The starting design is an 89-residue minibinder that lays its first and third helices against a mostly helical surface of a bacterial DUF4268 domain-containing protein.

Starting design: MEIDEFIRRIIRRLLRRIFPGDPEAIERFARRLLRLIEELSEEEFGELFIELVSAFDSALREPDEEERREAAEEMMNRMLDRWEERRRQ

Target: MSAKQEPPKKGKSLAKLEPVDLRAYWEIEDRDFTPWLAQEENLNELARAIGLDSLELVGIEQAVGDFRADIVASDADDNVVVIENQLEQTDHEHLGKLITYASARKATIVVWISRDLGNEHRQALDWLNHMVRGEVGFFGLEIELWKIGDSDAAPKFNVVVQPTDFEFPTTRISSRSRSSAGKVDHP

Backbone model:
Amino acid sequence: MSAKQEPPKKGKSLAKLEPVDLRAYWEIEDRDFTPWLAQEENLNELARAIGLDSLELVGIEQAVGDFRADIVASDADDNVVVIENQLEQTDHEHLGKLITYASARKATIVVWISRDLGNEHRQALDWLNHMVRGEVGFFGLEIELWKIGDSDAAPKFNVVVQPTDFEFPTTRISSRSRSSAGKVDHP
Amino acid sequence: MEIDEFIRRIIRRLLRRIFPGDPEAIERFARRLLRLIEELSEEEFGELFIELVSAFDSALREPDEEERREAAEEMMNRMLDRWEERRRQ
Repeated sequence: MSAKQEPPKKGKSLAKLEPVDLRAYWEIEDRDFTPWLAQEENLNELARAIGLDSLELVGIEQAVGDFRADIVASDADDNVVVIENQLEQTDHEHLGKLITYASARKATIVVWISRDLGNEHRQALDWLNHMVRGEVGFFGLEIELWKIGDSDAAPKFNVVVQPTDFEFPTTRISSRSRSSAGKVDHP
Repeated sequence: MEIDEFIRRIIRRLLRRIFPGDPEAIERFARRLLRLIEELSEEEFGELFIELVSAFDSALREPDEEERREAAEEMMNRMLDRWEERRRQ
């Protein structure tokens, strides 16, 4: 008779996170990623990453005057949140769109989600956060996929740029948590 | 692009950081920049904004305040001359 039970280990064993190629799950950004993010569960995961209690979808590819935002959402206080997705390295066109959408929609929060947020675009978002302190918050995020062994892949939002101030009175960022905050700003 | 109060504030605040204590430079460059931006697409505006941030970072590397102001003004003039010439063609 073989025993099937192992004795409990001292402490817990630790697994390894293994990166997963984004293209394995989201081949085409507009077709695959943006609709996935717009689902309630995933949009609220984004909300938690940036320190909001919740996000409610307003629309996908939402017209804003003469422009189209990938996702428009509202937070718990009905503030406008504009989200731009780019499953590749960031570029100048999307930066221009972000600034334009913030202006046209009077957004309180602007989120740029990419695979790779280039250093010059991180710097530009940092400048924007200083210029419009108290009016608009700009978040720069990188989206990753991870798994453990044979698990399903799990998405992770890494906040790499965020508004830096306690003095952001017009933006309703959850006072309860800054758990979405990364480490200290990079030089 | 359409320019509203939000974009005007961004441009002026950026110029105040580049040219602190120089209201004539701020006003001169703000007028040129805002006129230029009116003629740009979103992609061009994003490109321009990166160049503005780069000009500031380059100027900040000068430890001497007078040299810093001169470098920023020179870079701003070169940038604006290039963009304005691009619009004529």

On binder helix 1, Phe6, Ile10 and Leu14 cover a nonpolar patch that includes target Trp127, Met131 and Val132, while Arg9 and Arg13 form salt bridges with target Glu135. On helix 3, Phe49 rests against target Ile99, Ala124 and Leu128, Ile50 lies by target His92, and Val53 and Phe56 meet target Trp127. All structures and effects on binding described here come from computation, and none has been measured.

## Val53

Changing valine 53 to leucine is predicted to be neutral. The longer side chain, on helix 3, stays against target Trp127 and trades target Gln123 for Ala124, while binder Asp57 loses its hydrogen bond to Gln123. The extra carbon seems to shuffle contacts without a net gain. The starting design remains the parent, the best design so far, which is replaced only when a variant improves on it.

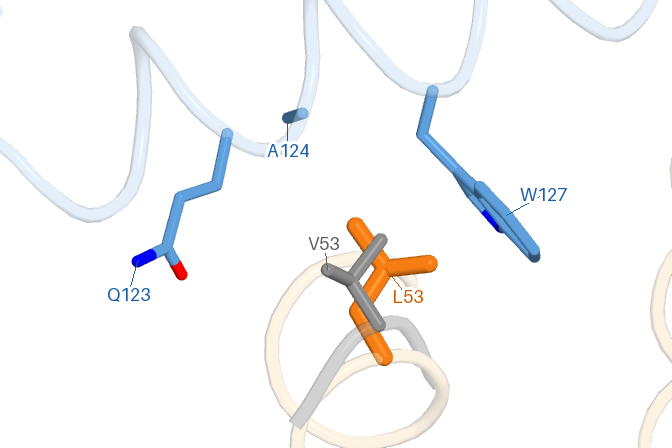
Valine 53 to leucine, with the old side chain in gray, the new one in orange, and target Gln123, Ala124 and Trp127 in blue. Each close-up shows one of several predicted models, with close polar atoms joined by dashes; a bond that most other predictions lack is treated as absent in the text.

## Glu42 and Phe45

With glutamate 42 to glycine and phenylalanine 45 to leucine, predicted affinity is about the same. Glycine gives up most of the packing against target Phe67 and Gly96, while leucine still reaches target Ile99. This end of helix 3 appears to tolerate smaller side chains.

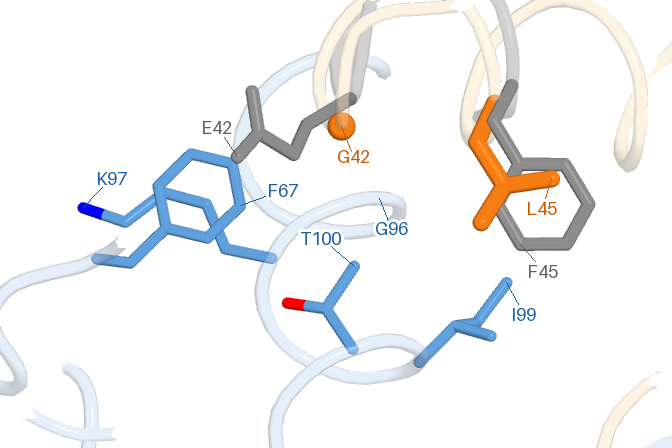
Glutamate 42 to glycine and phenylalanine 45 to leucine, by target Phe67, Gly96 and Ile99.

## Gly46

Glycine 46 to phenylalanine is predicted to destabilize the complex. The glycine only grazes target His92, Leu95 and Gly96. The new ring presses on Gly96, but binder Phe49 loses contact with target Ile99, suggesting that bulk here disturbs the neighboring fit of helix 3.

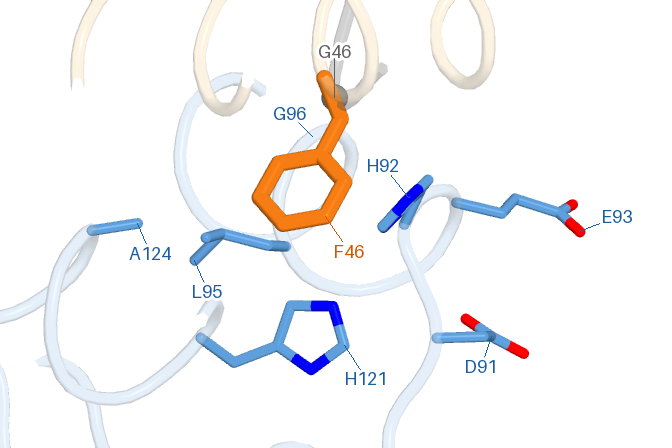
Glycine 46 to phenylalanine, facing target His92, Leu95 and Gly96.

## Arg13

Predicted affinity is lower for arginine 13 to phenylalanine. The arginine lies along target Met131, hydrogen bonds to its backbone and pairs with target Glu135. Phenylalanine keeps only the packing, and binder Ile10 loses target Val132. A ring with neither charge nor a hydrogen-bond donor is probably a poor substitute here.

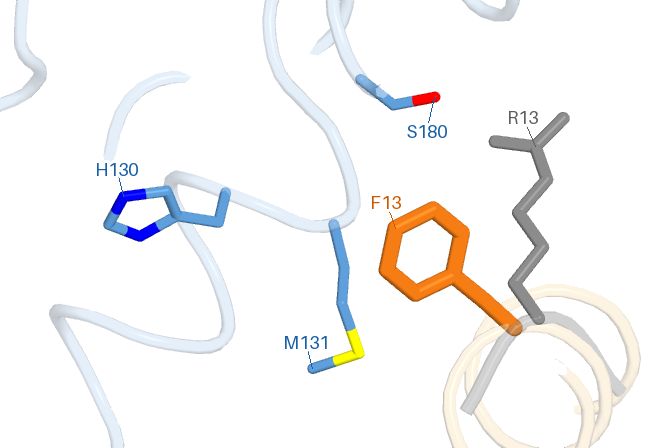
Arginine 13 to phenylalanine near target His130 and Met131, with the old binder superimposed on the new pose.

## Arg13 and Asp57

The variant combining arginine 13 to aspartate and aspartate 57 to arginine is predicted to be strongly deleterious. Asp13 hardly reaches target Met131, loses both polar interactions and brings a negative charge toward target Glu135. Arg57 retains a hydrogen bond to target Gln123. The contacts implicate position 13, although the two effects cannot be separated.

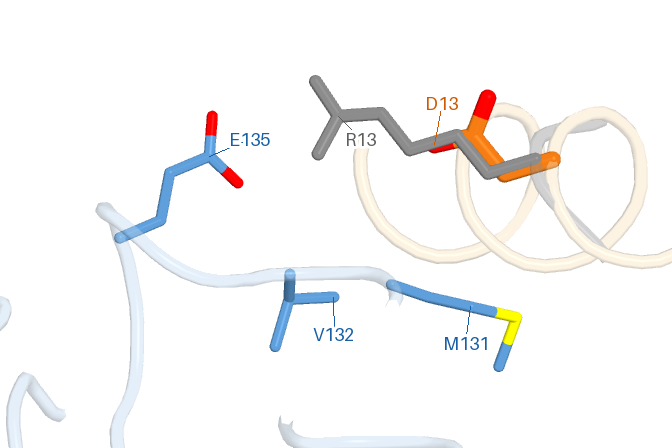
Arginine 13 to aspartate, with target Met131, Val132 and Glu135.

## Phe49

Changing phenylalanine 49 to tyrosine lowers predicted affinity. The ring keeps its contacts with target Ile99, Ala124 and Leu128, adds Met131, and hydrogen bonds to the backbone of Ala124 and Leu128. These gains do not explain the result. Burying a hydroxyl in a nonpolar site may cost more than the new bonds return.

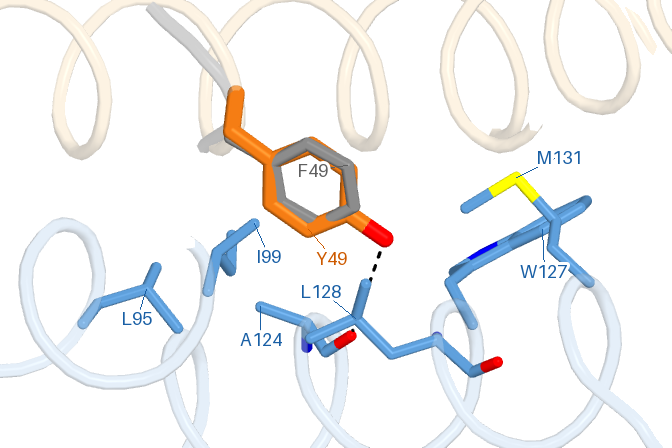
Phenylalanine 49 to tyrosine, among target Ile99, Ala124, Leu128 and Met131.

## Ile7 and Leu14

Together, isoleucine 7 to glutamate and leucine 14 to isoleucine are predicted to destabilize the complex. Both helix 1 positions keep their target partners, Ser103 for the first and Trp127 and Met131 for the second, though binder Asp57 loses its bond to target Gln123. Either the new charge or the altered branching could be responsible.

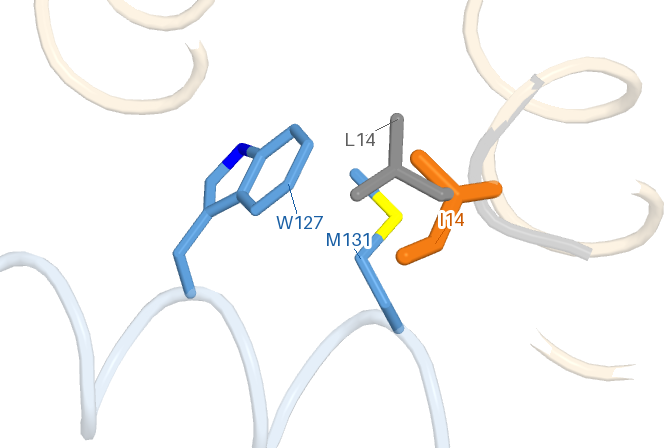
Leucine 14 to isoleucine by target Trp127 and Met131, with the old binder superimposed on the new pose.

## Arg13 and Phe45

Predicted affinity is much lower with arginine 13 to alanine and phenylalanine 45 to tyrosine. Alanine still touches target Met131 but cannot bond to its backbone or to target Glu135, and binder Arg17 comes away from target Trp127. Tyr45 meets target Ile99 as phenylalanine does. Losing the arginine plausibly contributes, but the added hydroxyl may too.

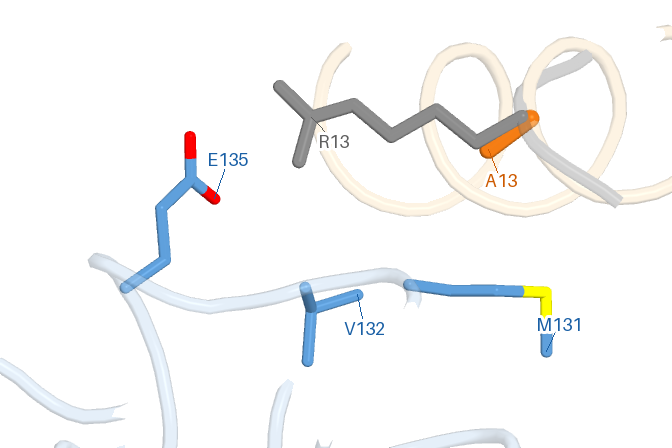
Arginine 13 to alanine, with target Met131, Val132 and Glu135.

## Ile50

Isoleucine 50 to valine is predicted to be strongly beneficial. Isoleucine contacts target His92, Leu95, Glu120 and His121, whereas valine keeps only His92 and Glu120. The gains come farther along helix 3: binder Val53 reaches target Ala124, and binder Asp57 packs against target Gln123 and hydrogen bonds to target Trp127. Removing one carbon may let the helix settle more snugly. This variant becomes the parent.

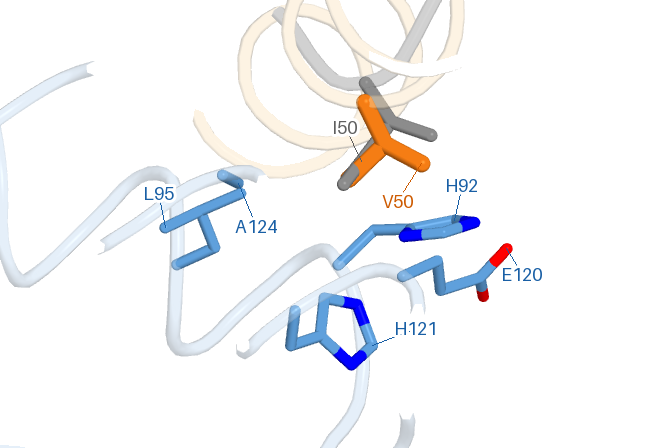
Isoleucine 50 to valine, beside target His92, Leu95, Glu120 and His121.

## Phe56

On the new parent, phenylalanine 56 to tyrosine is predicted to be deleterious. Phe56 now only brushes target Trp127, and tyrosine makes fuller contact, while binder Arg17 gains a hydrogen bond to target His130. However, binder Asp57 and Leu60 both lose their hold on Trp127, so the closer ring may come at its neighbors' expense.

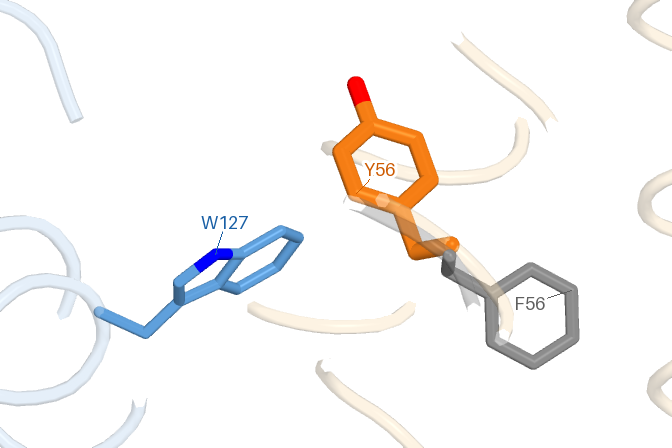
Phenylalanine 56 to tyrosine, beside target Trp127.

## Pro20 and Glu51

Predicted affinity is higher with proline 20 to lysine and glutamate 51 to glutamine. Neither position, one in a loop and one on helix 3, makes a lasting target contact before or after. Elsewhere, binder Ile10 gains target Met131 and binder Phe56 settles against target Trp127. The effect may be indirect, through loop flexibility or a more positive net charge, and cannot be assigned to either change. Both join Val50 in the parent.

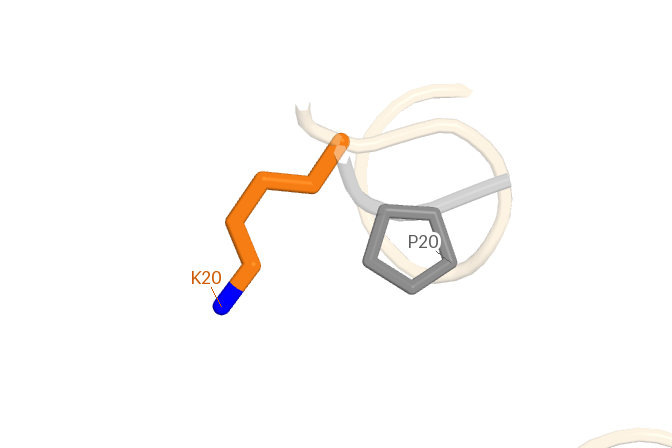
Proline 20 to lysine, with no target residue near enough to draw.

## Phe56 on the updated parent

In this background, phenylalanine 56 to tyrosine is again predicted to destabilize the complex. Both rings lie against target Trp127, and binder Arg17 once more gains its bond to target His130. This time binder Ile10 and Phe49 lose target Met131, and binder Asp57 stops packing against target Gln123. The losses differ between parents, so the hydroxyl appears unfavorable without a single clear cause.

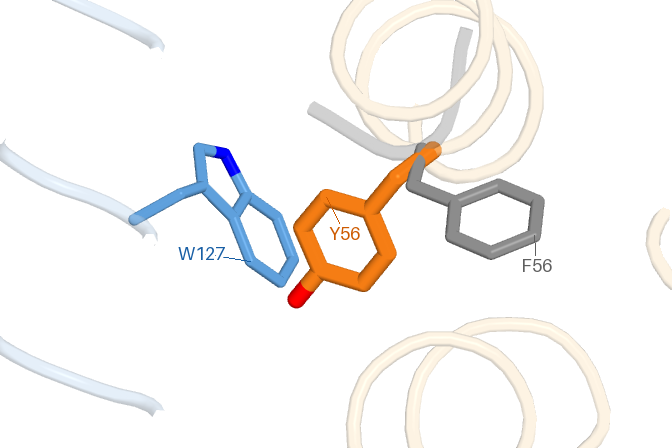
Phenylalanine 56 to tyrosine, shown with target Trp127.

## Met1 and Phe6

The pair methionine 1 to valine and phenylalanine 6 to leucine is predicted to be neutral. Position 1 only skims target Thr100 either way. Leu6 holds target Ala102 and Ser103 but falls short of Val132 and Val136, suggesting that the full reach of the ring is dispensable.

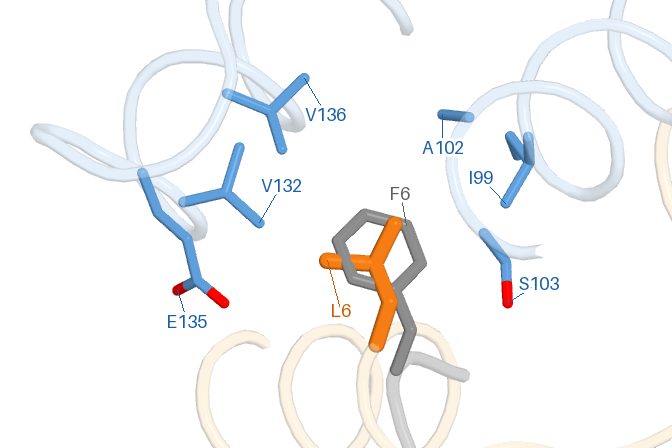
Phenylalanine 6 to leucine, near target Ala102, Ser103, Val132 and Val136.

## Glu42

Glutamate 42 to phenylalanine leaves predicted affinity essentially unchanged. In this parent, the glutamate touches target Phe67 and Lys97 and hydrogen bonds to target Thr100. The ring packs against all three, so added nonpolar contact may offset the lost bond.

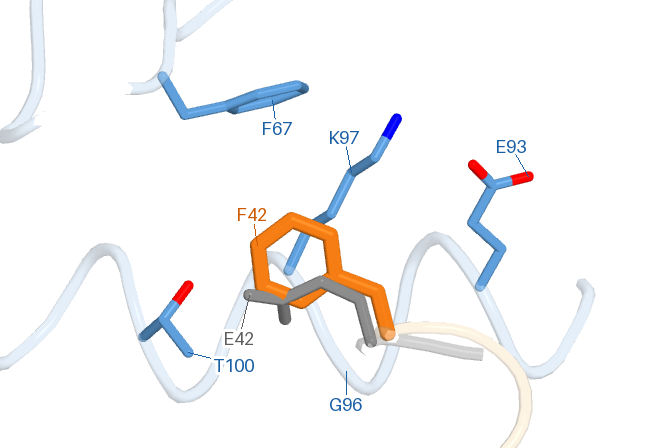
Glutamate 42 to phenylalanine, by target Phe67, Lys97 and Thr100.

## Leu14 and Phe56

Combining leucine 14 to phenylalanine with phenylalanine 56 to tyrosine is predicted to be deleterious. Both new rings touch target Trp127, but position 14 loses target Met131. Binder Ile10 switches from Met131 to Trp127, and binder Arg17 does the reverse. Since Tyr56 is unfavorable alone, the contribution of Phe14 is unclear.

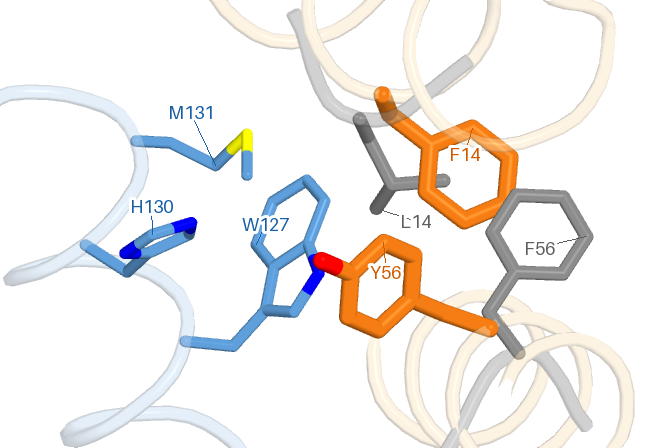
Leucine 14 to phenylalanine and phenylalanine 56 to tyrosine, around target Trp127, His130 and Met131.

## Leu14 and Leu15

Leucine 14 to phenylalanine with leucine 15 to alanine is predicted to destabilize the complex greatly. Phe14 keeps target Trp127 but loses target Met131, a contact that binder Ile10 and Phe49 also lose. Position 15 has no consistent target partner, so shortening it may weaken the binder's own packing, though neither change is tested alone.

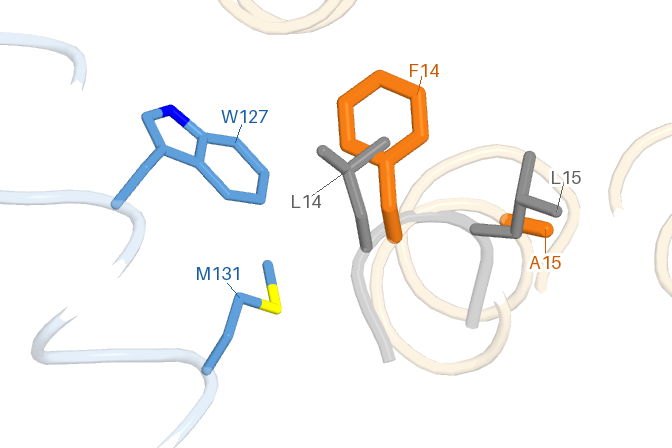
Leucine 14 to phenylalanine and leucine 15 to alanine, with target Trp127 and Met131.

## Asp4

Aspartate 4 to glycine is predicted to be neutral. This loop residue gives up its hydrogen bond to target Ser103 and keeps only a glancing contact. The bond probably adds little, as is common where water can replace a polar partner.

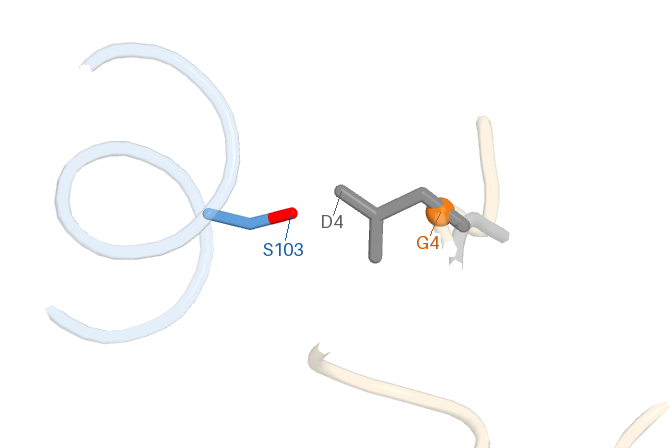
Aspartate 4 to glycine, beside target Ser103.

## Arg13 revisited

With arginine 13 to methionine, predicted affinity is lower. Methionine preserves the packing against target Met131 but loses the backbone hydrogen bond and the salt bridge to target Glu135, and binder Ile10 loses target Val132. As with phenylalanine, nonpolar contact alone appears insufficient. The salt bridge also disappears in the neutral Gly42 and Leu45 variant, so the backbone bond may matter more.

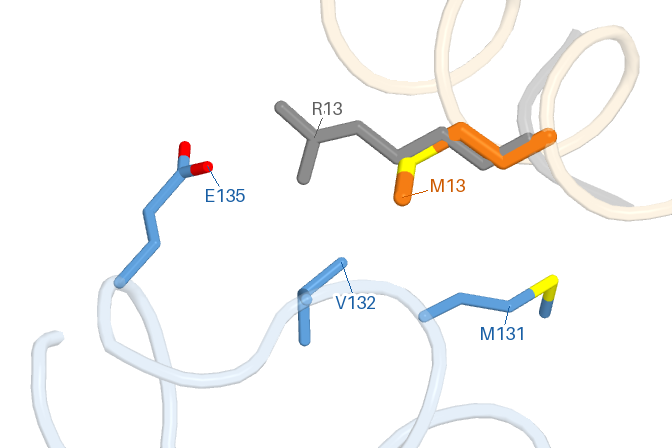
Arginine 13 to methionine, with target Met131, Val132 and Glu135.

## The resulting design

The best design carries isoleucine 50 to valine, proline 20 to lysine and glutamate 51 to glutamine. Its predicted affinity is much higher than that of the starting design, and its interface is modelled with confidence.

Sequence: MEIDEFIRRIIRRLLRRIFKGDPEAIERFARRLLRLIEELSEEEFGELFVQLVSAFDSALREPDEEERREAAEEMMNRMLDRWEERRRQ

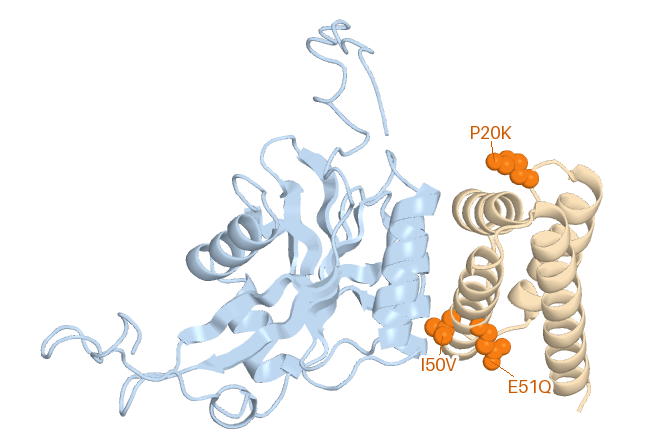
The whole complex, with the target in pale blue, the binder in pale orange and side chains that differ from the start as orange spheres.

## What the predictions favor

The predictions favor a binder that surrounds target Trp127 and Met131 with nonpolar side chains, here Ile10, Leu14, Phe49, Val53, Phe56 and Leu60. Beside this patch, they favor arginine at binder position 13, reaching the target's Met131 backbone and Glu135. Valine is preferred to isoleucine at 50, where it accompanies hydrogen bonds from binder Asp57 to both target Gln123 and Trp127. Away from the interface, binder Lys20 and Gln51 are favored as a pair.

Binder positions 1, 4 and 42 tolerate the changes tried, and leucine is accepted at 6, 45 and 53. The predictions argue against replacing Arg13, putting a bulky ring at 46, or adding a hydroxyl to Phe49 or Phe56. Leu14 and Leu15 are also best retained, though that evidence comes only from paired changes.